# Fitting a Minibinder to an SRPBCC Family Protein

A lone arginine stands out on a surface made largely of small and nonpolar residues. It belongs to our target, an SRPBCC family protein from Enterobacterales, which here faces a helical minibinder of 77 residues.

Target sequence: MESTVASLVIQRDIEEVWAIIEKFHALSTWHPAVVSSEFEEGYTEDVVGAVRRVILGSGACGTEKLIRKDSEAYVLTYSFETAPLPVENYLSTIQLLPTRNPGNTHVVWSASFDCKPDLCSEMRRVLENDVYLAGIKALQTATV

Starting binder: MDEIEKELEKIAKKPGKTNYQLLKEAIKYIERVTKGEDPLEQAALVAKYARRFMARAGMDPAELRRQKQEEMARRRQ

The predicted pose of the binder on its target:
Amino acid sequence: MESTVASLVIQRDIEEVWAIIEKFHALSTWHPAVVSSEFEEGYTEDVVGAVRRVILGSGACGTEKLIRKDSEAYVLTYSFETAPLPVENYLSTIQLLPTRNPGNTHVVWSASFDCKPDLCSEMRRVLENDVYLAGIKALQTATV
Amino acid sequence: MDEIEKELEKIAKKPGKTNYQLLKEAIKYIERVTKGEDPLEQAALVAKYARRFMARAGMDPAELRRQKQEEMARRRQ
Repeated sequence: MESTVASLVIQRDIEEVWAIIEKFHALSTWHPAVVSSEFEEGYTEDVVGAVRRVILGSGACGTEKLIRKDSEAYVLTYSFETAPLPVENYLSTIQLLPTRNPGNTHVVWSASFDCKPDLCSEMRRVLENDVYLAGIKALQTATV
Repeated sequence: MDEIEKELEKIAKKPGKTNYQLLKEAIKYIERVTKGEDPLEQAALVAKYARRFMARAGMDPAELRRQKQEEMARRRQ
């Protein structure tokens, strides 16, 4: 079992950030690594159980399932159905936390997963830097 | 592996399709022909061939992303 996390305080109101990320299917509207994100066939709403199909600029692609969406706690949790990376049992959470400055948001993006021992360091690095940190930074200026 | 790339070249040349449509077709083909692989190996193969397809077809990932964003914005109007 591996785990990883990236976090950053961004200069954006928590309700604006949540309005962006809660649209589970629309990842490509804000995440710079994502070329395409759309509902998988048969899904039309961003509710628990919805599946999105994603294509990354790296060529990675797969499907991801919404596991938890809590607008009061500002928590969104998702898993892989068809993994876009060489990992198993992937479970990832984006959580938004208020800061002392109400115009800022503390964004925490974390995951747990399994991988082959010789890939774990690279998978942690890719997730932390190219997926989580890059995405968190992009939320600061993303369109609602 | 040469067989996969030969078929991808045929897909890249199909007339009357956008780059995004061609990419989706290429990925579906790669997924189909790698379906019997171990899931971790399949994910790596799909990523490898999809990246090569975009590069050989002259598809810029940033431009594809912009095209998708513009399409989604038009649907909201």

All structures and outcomes here come from computation, and none from experiment. Each trial makes its substitutions in the best binder so far, called the parent sequence.

## Trial 1: P61→D + K68→Y

Q: With P61→D + K68→Y, would you expect a stronger or weaker binder?

A: Weaker, by prediction. In the parent sequence, P61 rests on target G57 and K68 forms a salt bridge with target E38. The variant cannot be placed reliably. Removing a positive charge and adding a negative one may suit this site poorly, but neither substitution can be blamed alone.

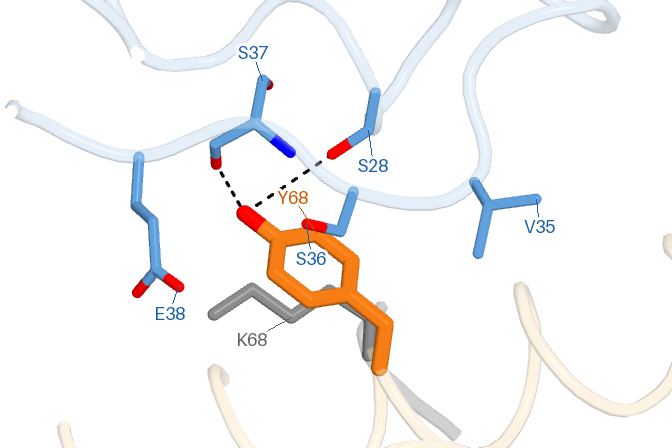
K68→Y near target S28, S36 and E38, with the old side chain gray, the new one orange and target residues blue. Only one of the repeated predictions is pictured each time, with dashes for its possible hydrogen bonds; the text follows the consensus of the predictions, so the two can differ.

## Trial 2: L64→Y + K68→M

Q: How does L64→Y + K68→M fare against the parent sequence?

A: It is predicted to fare worse. Binder L64 originally meets target V35, and the variant has no dependable binding arrangement. Tyrosine may be too bulky there, and methionine cannot form a salt bridge with target E38, though the effects cannot be separated.

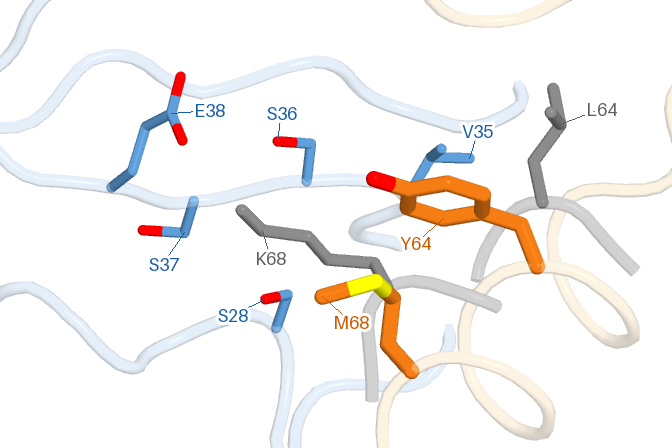
L64→Y + K68→M laid onto the earlier pose, near target V35, S36 and E38.

## Trial 3: R65→Q

Q: Imagine changing only R65→Q. How would affinity compare?

A: Predicted affinity is lower. Binder R65 hydrogen-bonds to the backbone of target S28 and V34 while lying against V34 and V35. With glutamine, the binder's placement becomes uncertain. The shorter, neutral side chain probably cannot match arginine's reach to backbone carbonyls.

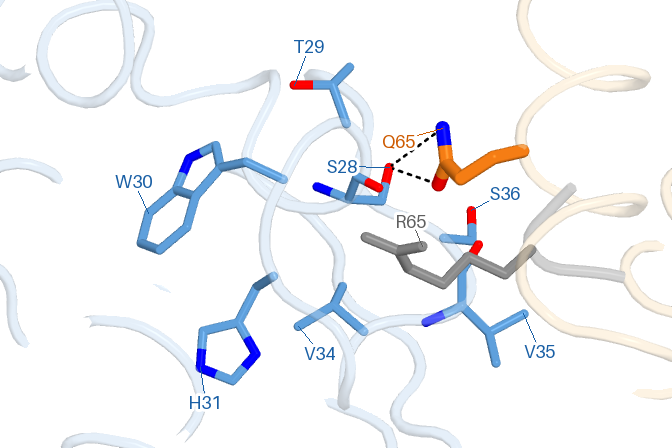
R65→Q beside target S28, H31, V34 and V35.

## Trial 4: L40→I + R51→L

Q: In what direction, if any, does L40→I + R51→L move binding?

A: Downward, in the model. Binder L40 sits against target P86 and E88, while binder R51 only grazes target S58 and G59. Isoleucine branches closer to the backbone and leucine removes a charge, but without a trustworthy structure the cause stays open.

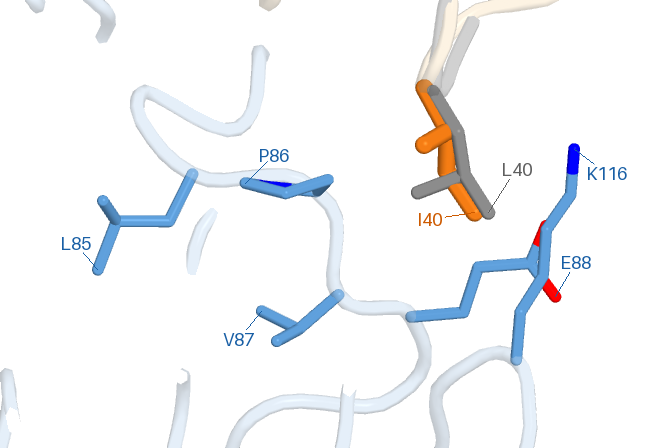
L40→I laid onto the earlier pose, near target P86, V87 and E88.

## Trial 5: R51→M

Q: Is R51→M harmful or helpful to the complex?

A: Harmful, as computed, so the starting binder remains the parent sequence. The variant finds no convincing position, which arginine's faint contact with target S58 and G59 does little to explain. Its charge or polarity may matter.

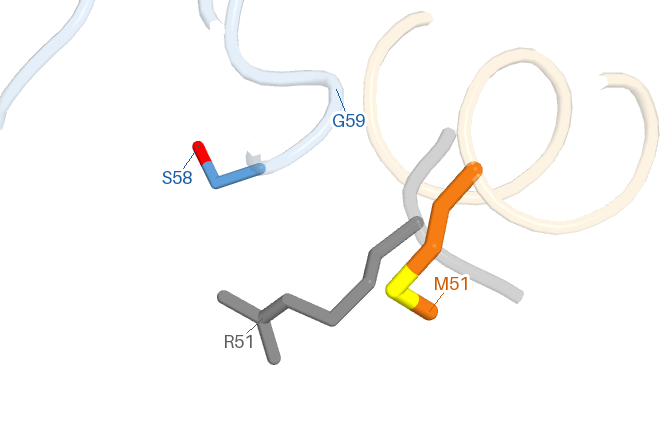
R51→M beside target S58 and G59.

## Trial 6: P61→I

Q: Would you call the P61→I variant a stronger or weaker binder?

A: Stronger, by prediction, and it becomes the parent sequence. Isoleucine touches target G57, as proline does. Farther along helix 4, binder M72 now meets target E38, and binder R75 forms a salt bridge with it. Replacing a rigid proline may let the whole helix settle more favorably.

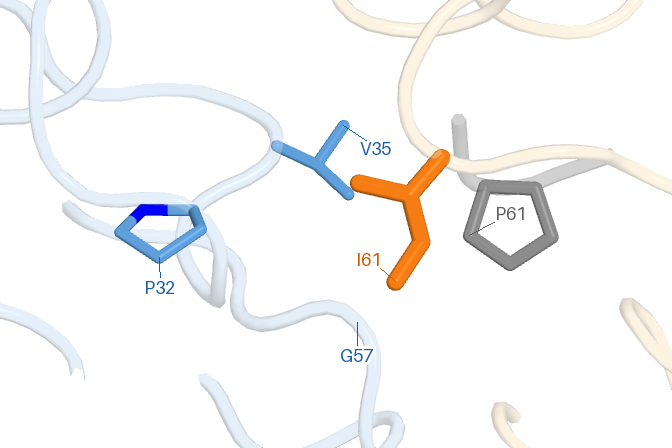
P61→I near target P32, V35 and G57.

## Trial 7: K68→H

Q: How does K68→H fare?

A: Far better in the prediction, and it is carried forward. In the current parent sequence, K68 lies against target S36 and E38 and hydrogen-bonds to the S37 backbone. Histidine keeps that bond, contacts target S36 and S37, and adds a hydrogen bond to target S28.

Binder Q69 also gains a bond to target S28, and binder R65 to the backbone of target V34. A compact ring seems to fit here in a way that helps its neighbors engage.

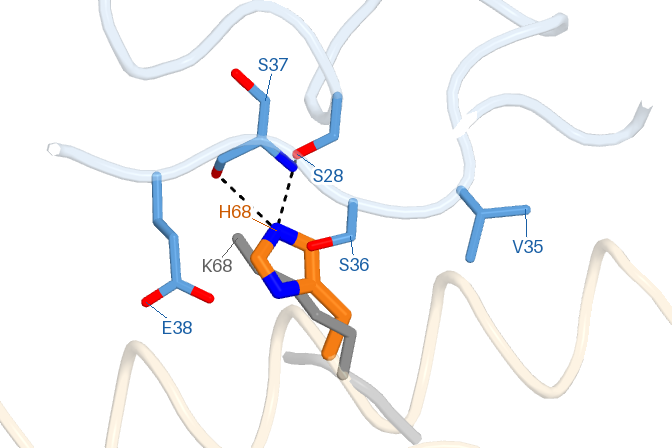
K68→H among target S28, S36, S37 and E38.

## Trial 8: K28→R

Q: Suppose the only difference is K28→R. What happens to affinity?

A: Predicted affinity is roughly unchanged, and the substitution is not kept. Both side chains are positive, and neither makes lasting contact with the target from this spot on helix 2.

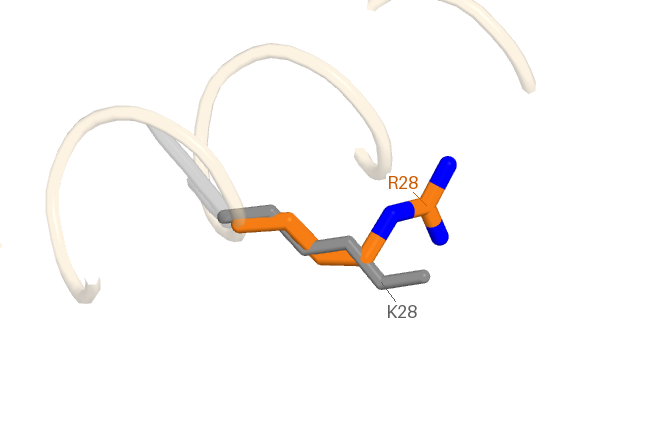
K28→R, with no target residue near enough to draw.

## Trial 9: I27→M

Q: Which way, if any, does I27→M move binding?

A: Sharply downward, by prediction. Binder I27 nestles against target I55 and C61. Methionine also reaches target R53 and G62, but the binder shifts. Helix 2 gains contacts, including salt bridges to target E38 and E41, while binder A47, A50 and L64 lose target A60, G59 and V35, respectively. The additions apparently cannot repay the lost fit of helices 3 and 4.

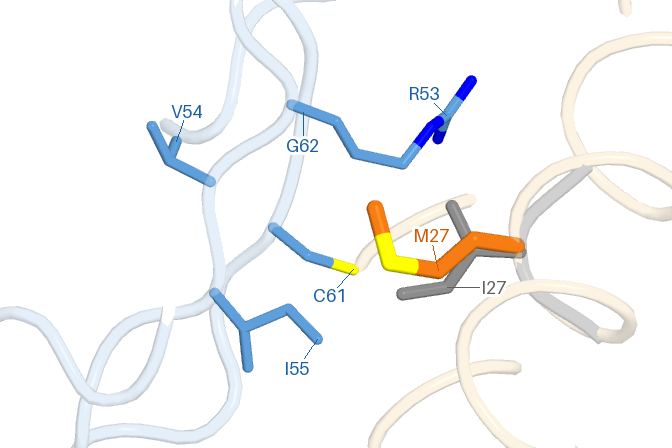
I27→M with the old binder laid onto the new pose, near target R53, I55, C61 and G62.

## Trial 10: I27→M + L40→V

Q: Does I27→M + L40→V help or harm the complex?

A: It does large predicted harm. Binder M27 keeps target C61 but not I55, binder V40 keeps target P86 but not E88, and binder R65 stops leaning on target V34. Given the previous trial, methionine could account for the decline by itself.

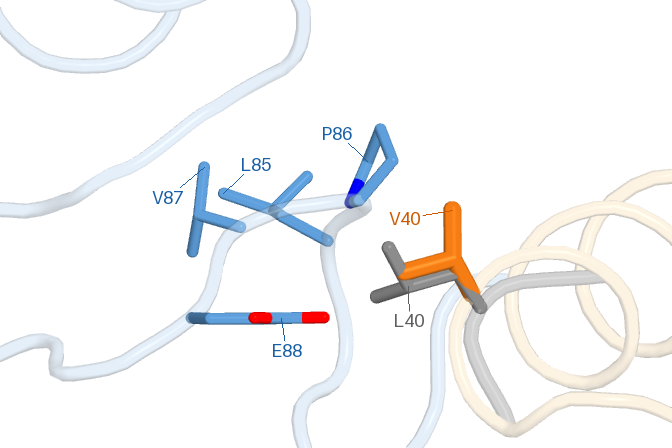
L40→V near target L85, P86, V87 and E88.

## Trial 11: Y20→H

Q: Does Y20→H make a stronger or weaker binder?

A: Weaker, as modelled. Y20, on binder helix 2, hydrogen-bonds to target S36 and E38, whereas the shorter histidine reaches only S36. Target E38 gains a salt bridge with binder K24 but also lies close to binder E71. The lost bond and that repulsion may outweigh the gain.

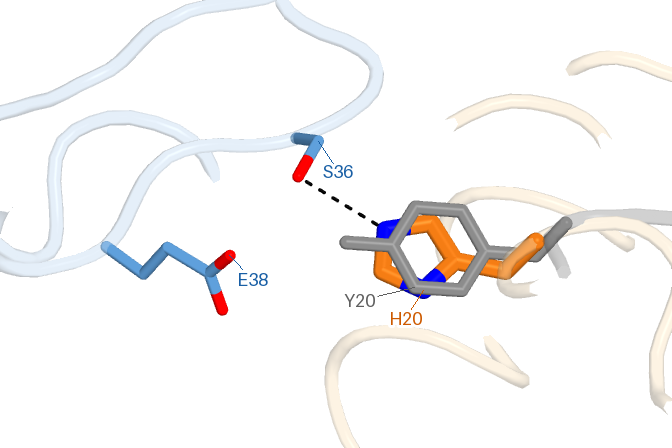
Y20→H beside target S36 and E38.

## Trial 12: A50→L

Q: How does A50→L fare beside the parent sequence?

A: Far worse, by prediction. Both side chains meet target G59 from helix 3, but with leuimplied bulk added, binder I27 loses target C61. Alanine facing glycine allows a very close approach, and leucine probably wedges the surfaces apart.

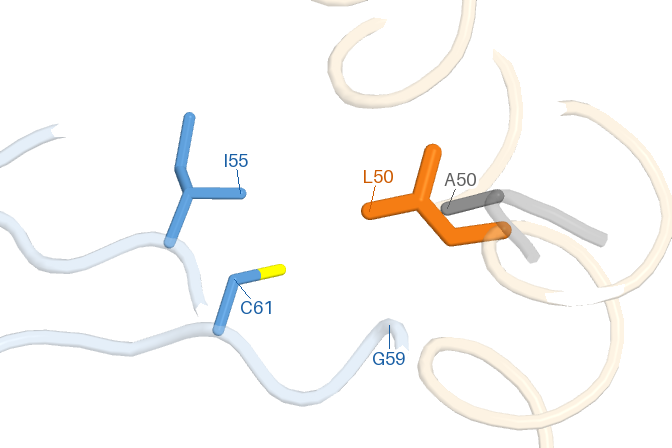
A50→L near target I55, G59 and C61.

## Trial 13: L40→V

Q: Picture L40→V on its own. How does affinity compare?

A: Computed affinity is comparable, and leucine stays. Valine still reaches target P86 and E88, although binder R65 no longer rests on target V34. This tolerance supports I27→M as the main problem in trial 10.

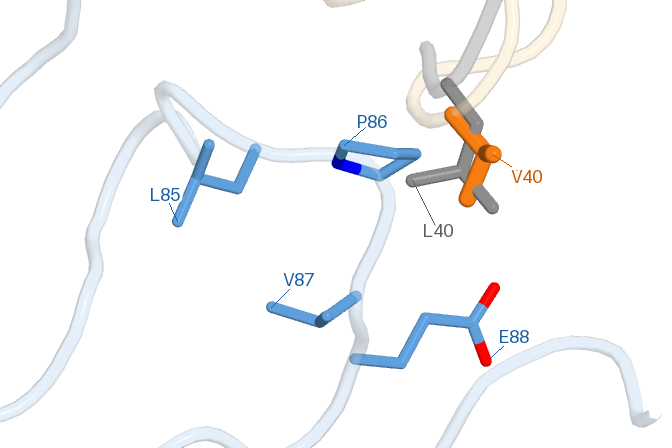
L40→V beside the target loop from L85 to E88.

## Trial 14: H68→F

Q: In what direction does H68→F move binding, if at all?

A: Predicted binding stays about level, and histidine is retained. Phenylalanine covers target S36, S37 and E38 without histidine's hydrogen bonds. Binder Q69 also loses its bond to target S28, and binder M72 its contact with target E38. Ring packing may compensate, which suggests those bonds are not indispensable.

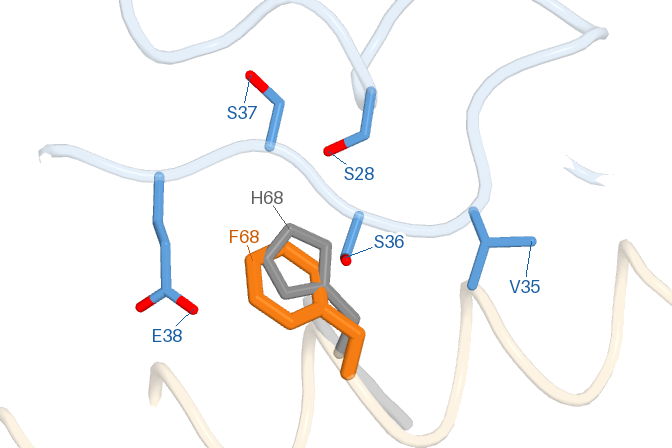
H68→F among target S28, S36, S37 and E38.

## Trial 15: H68→Y

Q: Is H68→Y helpful or harmful?

A: Harmful, in the model. Tyrosine keeps target S36 and the S37 backbone bond, but neither it nor binder Q69 bonds to target S28. On helix 2, binder I27 loses target C61 and binder E31 loses target R53. Since phenylalanine is tolerated, accommodating the extra hydroxyl may be what disturbs the interface.

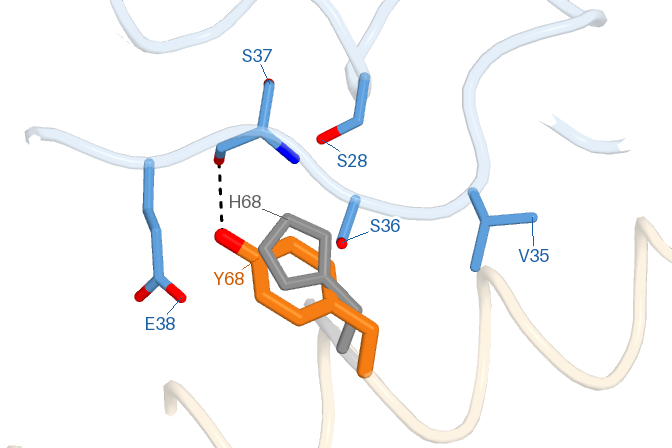
H68→Y near target S28, S36, S37 and E38.

## Trial 16: K28→R + A44→M

Q: Would K28→R + A44→M give a stronger or weaker binder?

A: Stronger, by prediction, and both substitutions enter the parent sequence. Binder A44 has no persistent partner, but methionine reaches from helix 3 to the nonpolar ring of target P86. Binder R28 still makes no stable contact and is neutral alone in trial 8, so M44 probably supplies the gain.

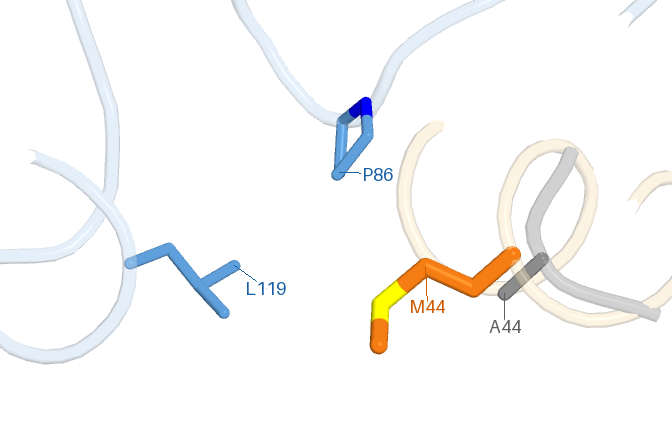
A44→M near target P86 and L119.

## Trial 17: E31→Q

Q: How does the E31→Q variant fare?

A: About equally, as computed, so glutamate stays. Binder E31 forms a salt bridge with target R53, whereas glutamine only brushes target R53 and C61. Meanwhile, binder A43 gains contact with target L85. Either the bridge contributes little or the new packing offsets its loss.

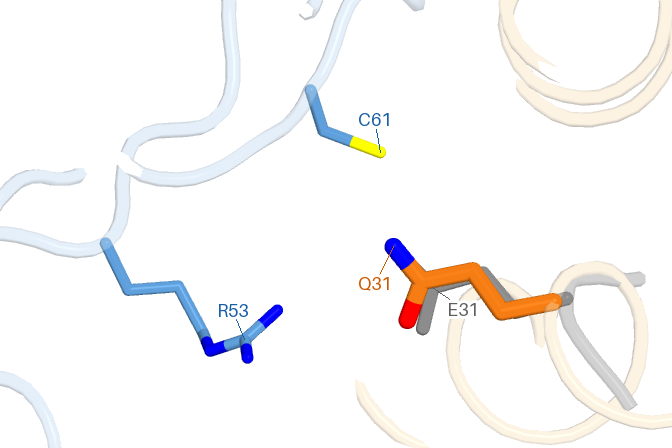
E31→Q beside target R53 and C61.

## What the target wants

The best design comes from trial 16 and carries K28→R + A44→M + P61→I + K68→H. It is predicted to bind far better than the starting binder, with a confidently modelled interface.

Final binder: MDEIEKELEKIAKKPGKTNYQLLKEAIRYIERVTKGEDPLEQAMLVAKYARRFMARAGMDIAELRRQHQEEMARRRQ

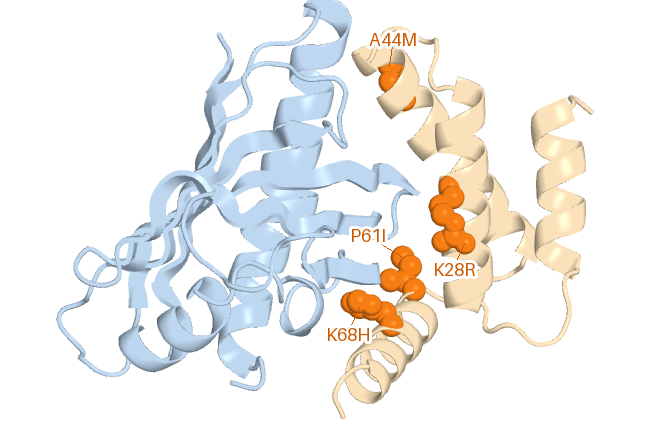
The final complex, with the target pale blue, the binder pale orange and side chains that differ from the start as orange spheres.

On binder helix 4, the predictions favor isoleucine at 61 against target G57, arginine at 65 to reach the target backbone, and histidine or phenylalanine at 68 beside target S36. Binder L64 covers target V35, while binder M72 and R75 engage target E38.

On helix 3, they favor leucine or valine at 40 and methionine at 44 around target P86, a small residue at 50 facing target G59, and arginine at 51. On helix 2, they favor tyrosine at 20 by target S36 and isoleucine at 27 against target I55 and C61. The charge at binder position 31 appears optional.

The predictions argue against histidine at 20, methionine at 27 or 51, bulk at 50, glutamine at 65 and tyrosine at 68. They favor a longer side chain where it reaches open target surface and leaves the existing close fit intact.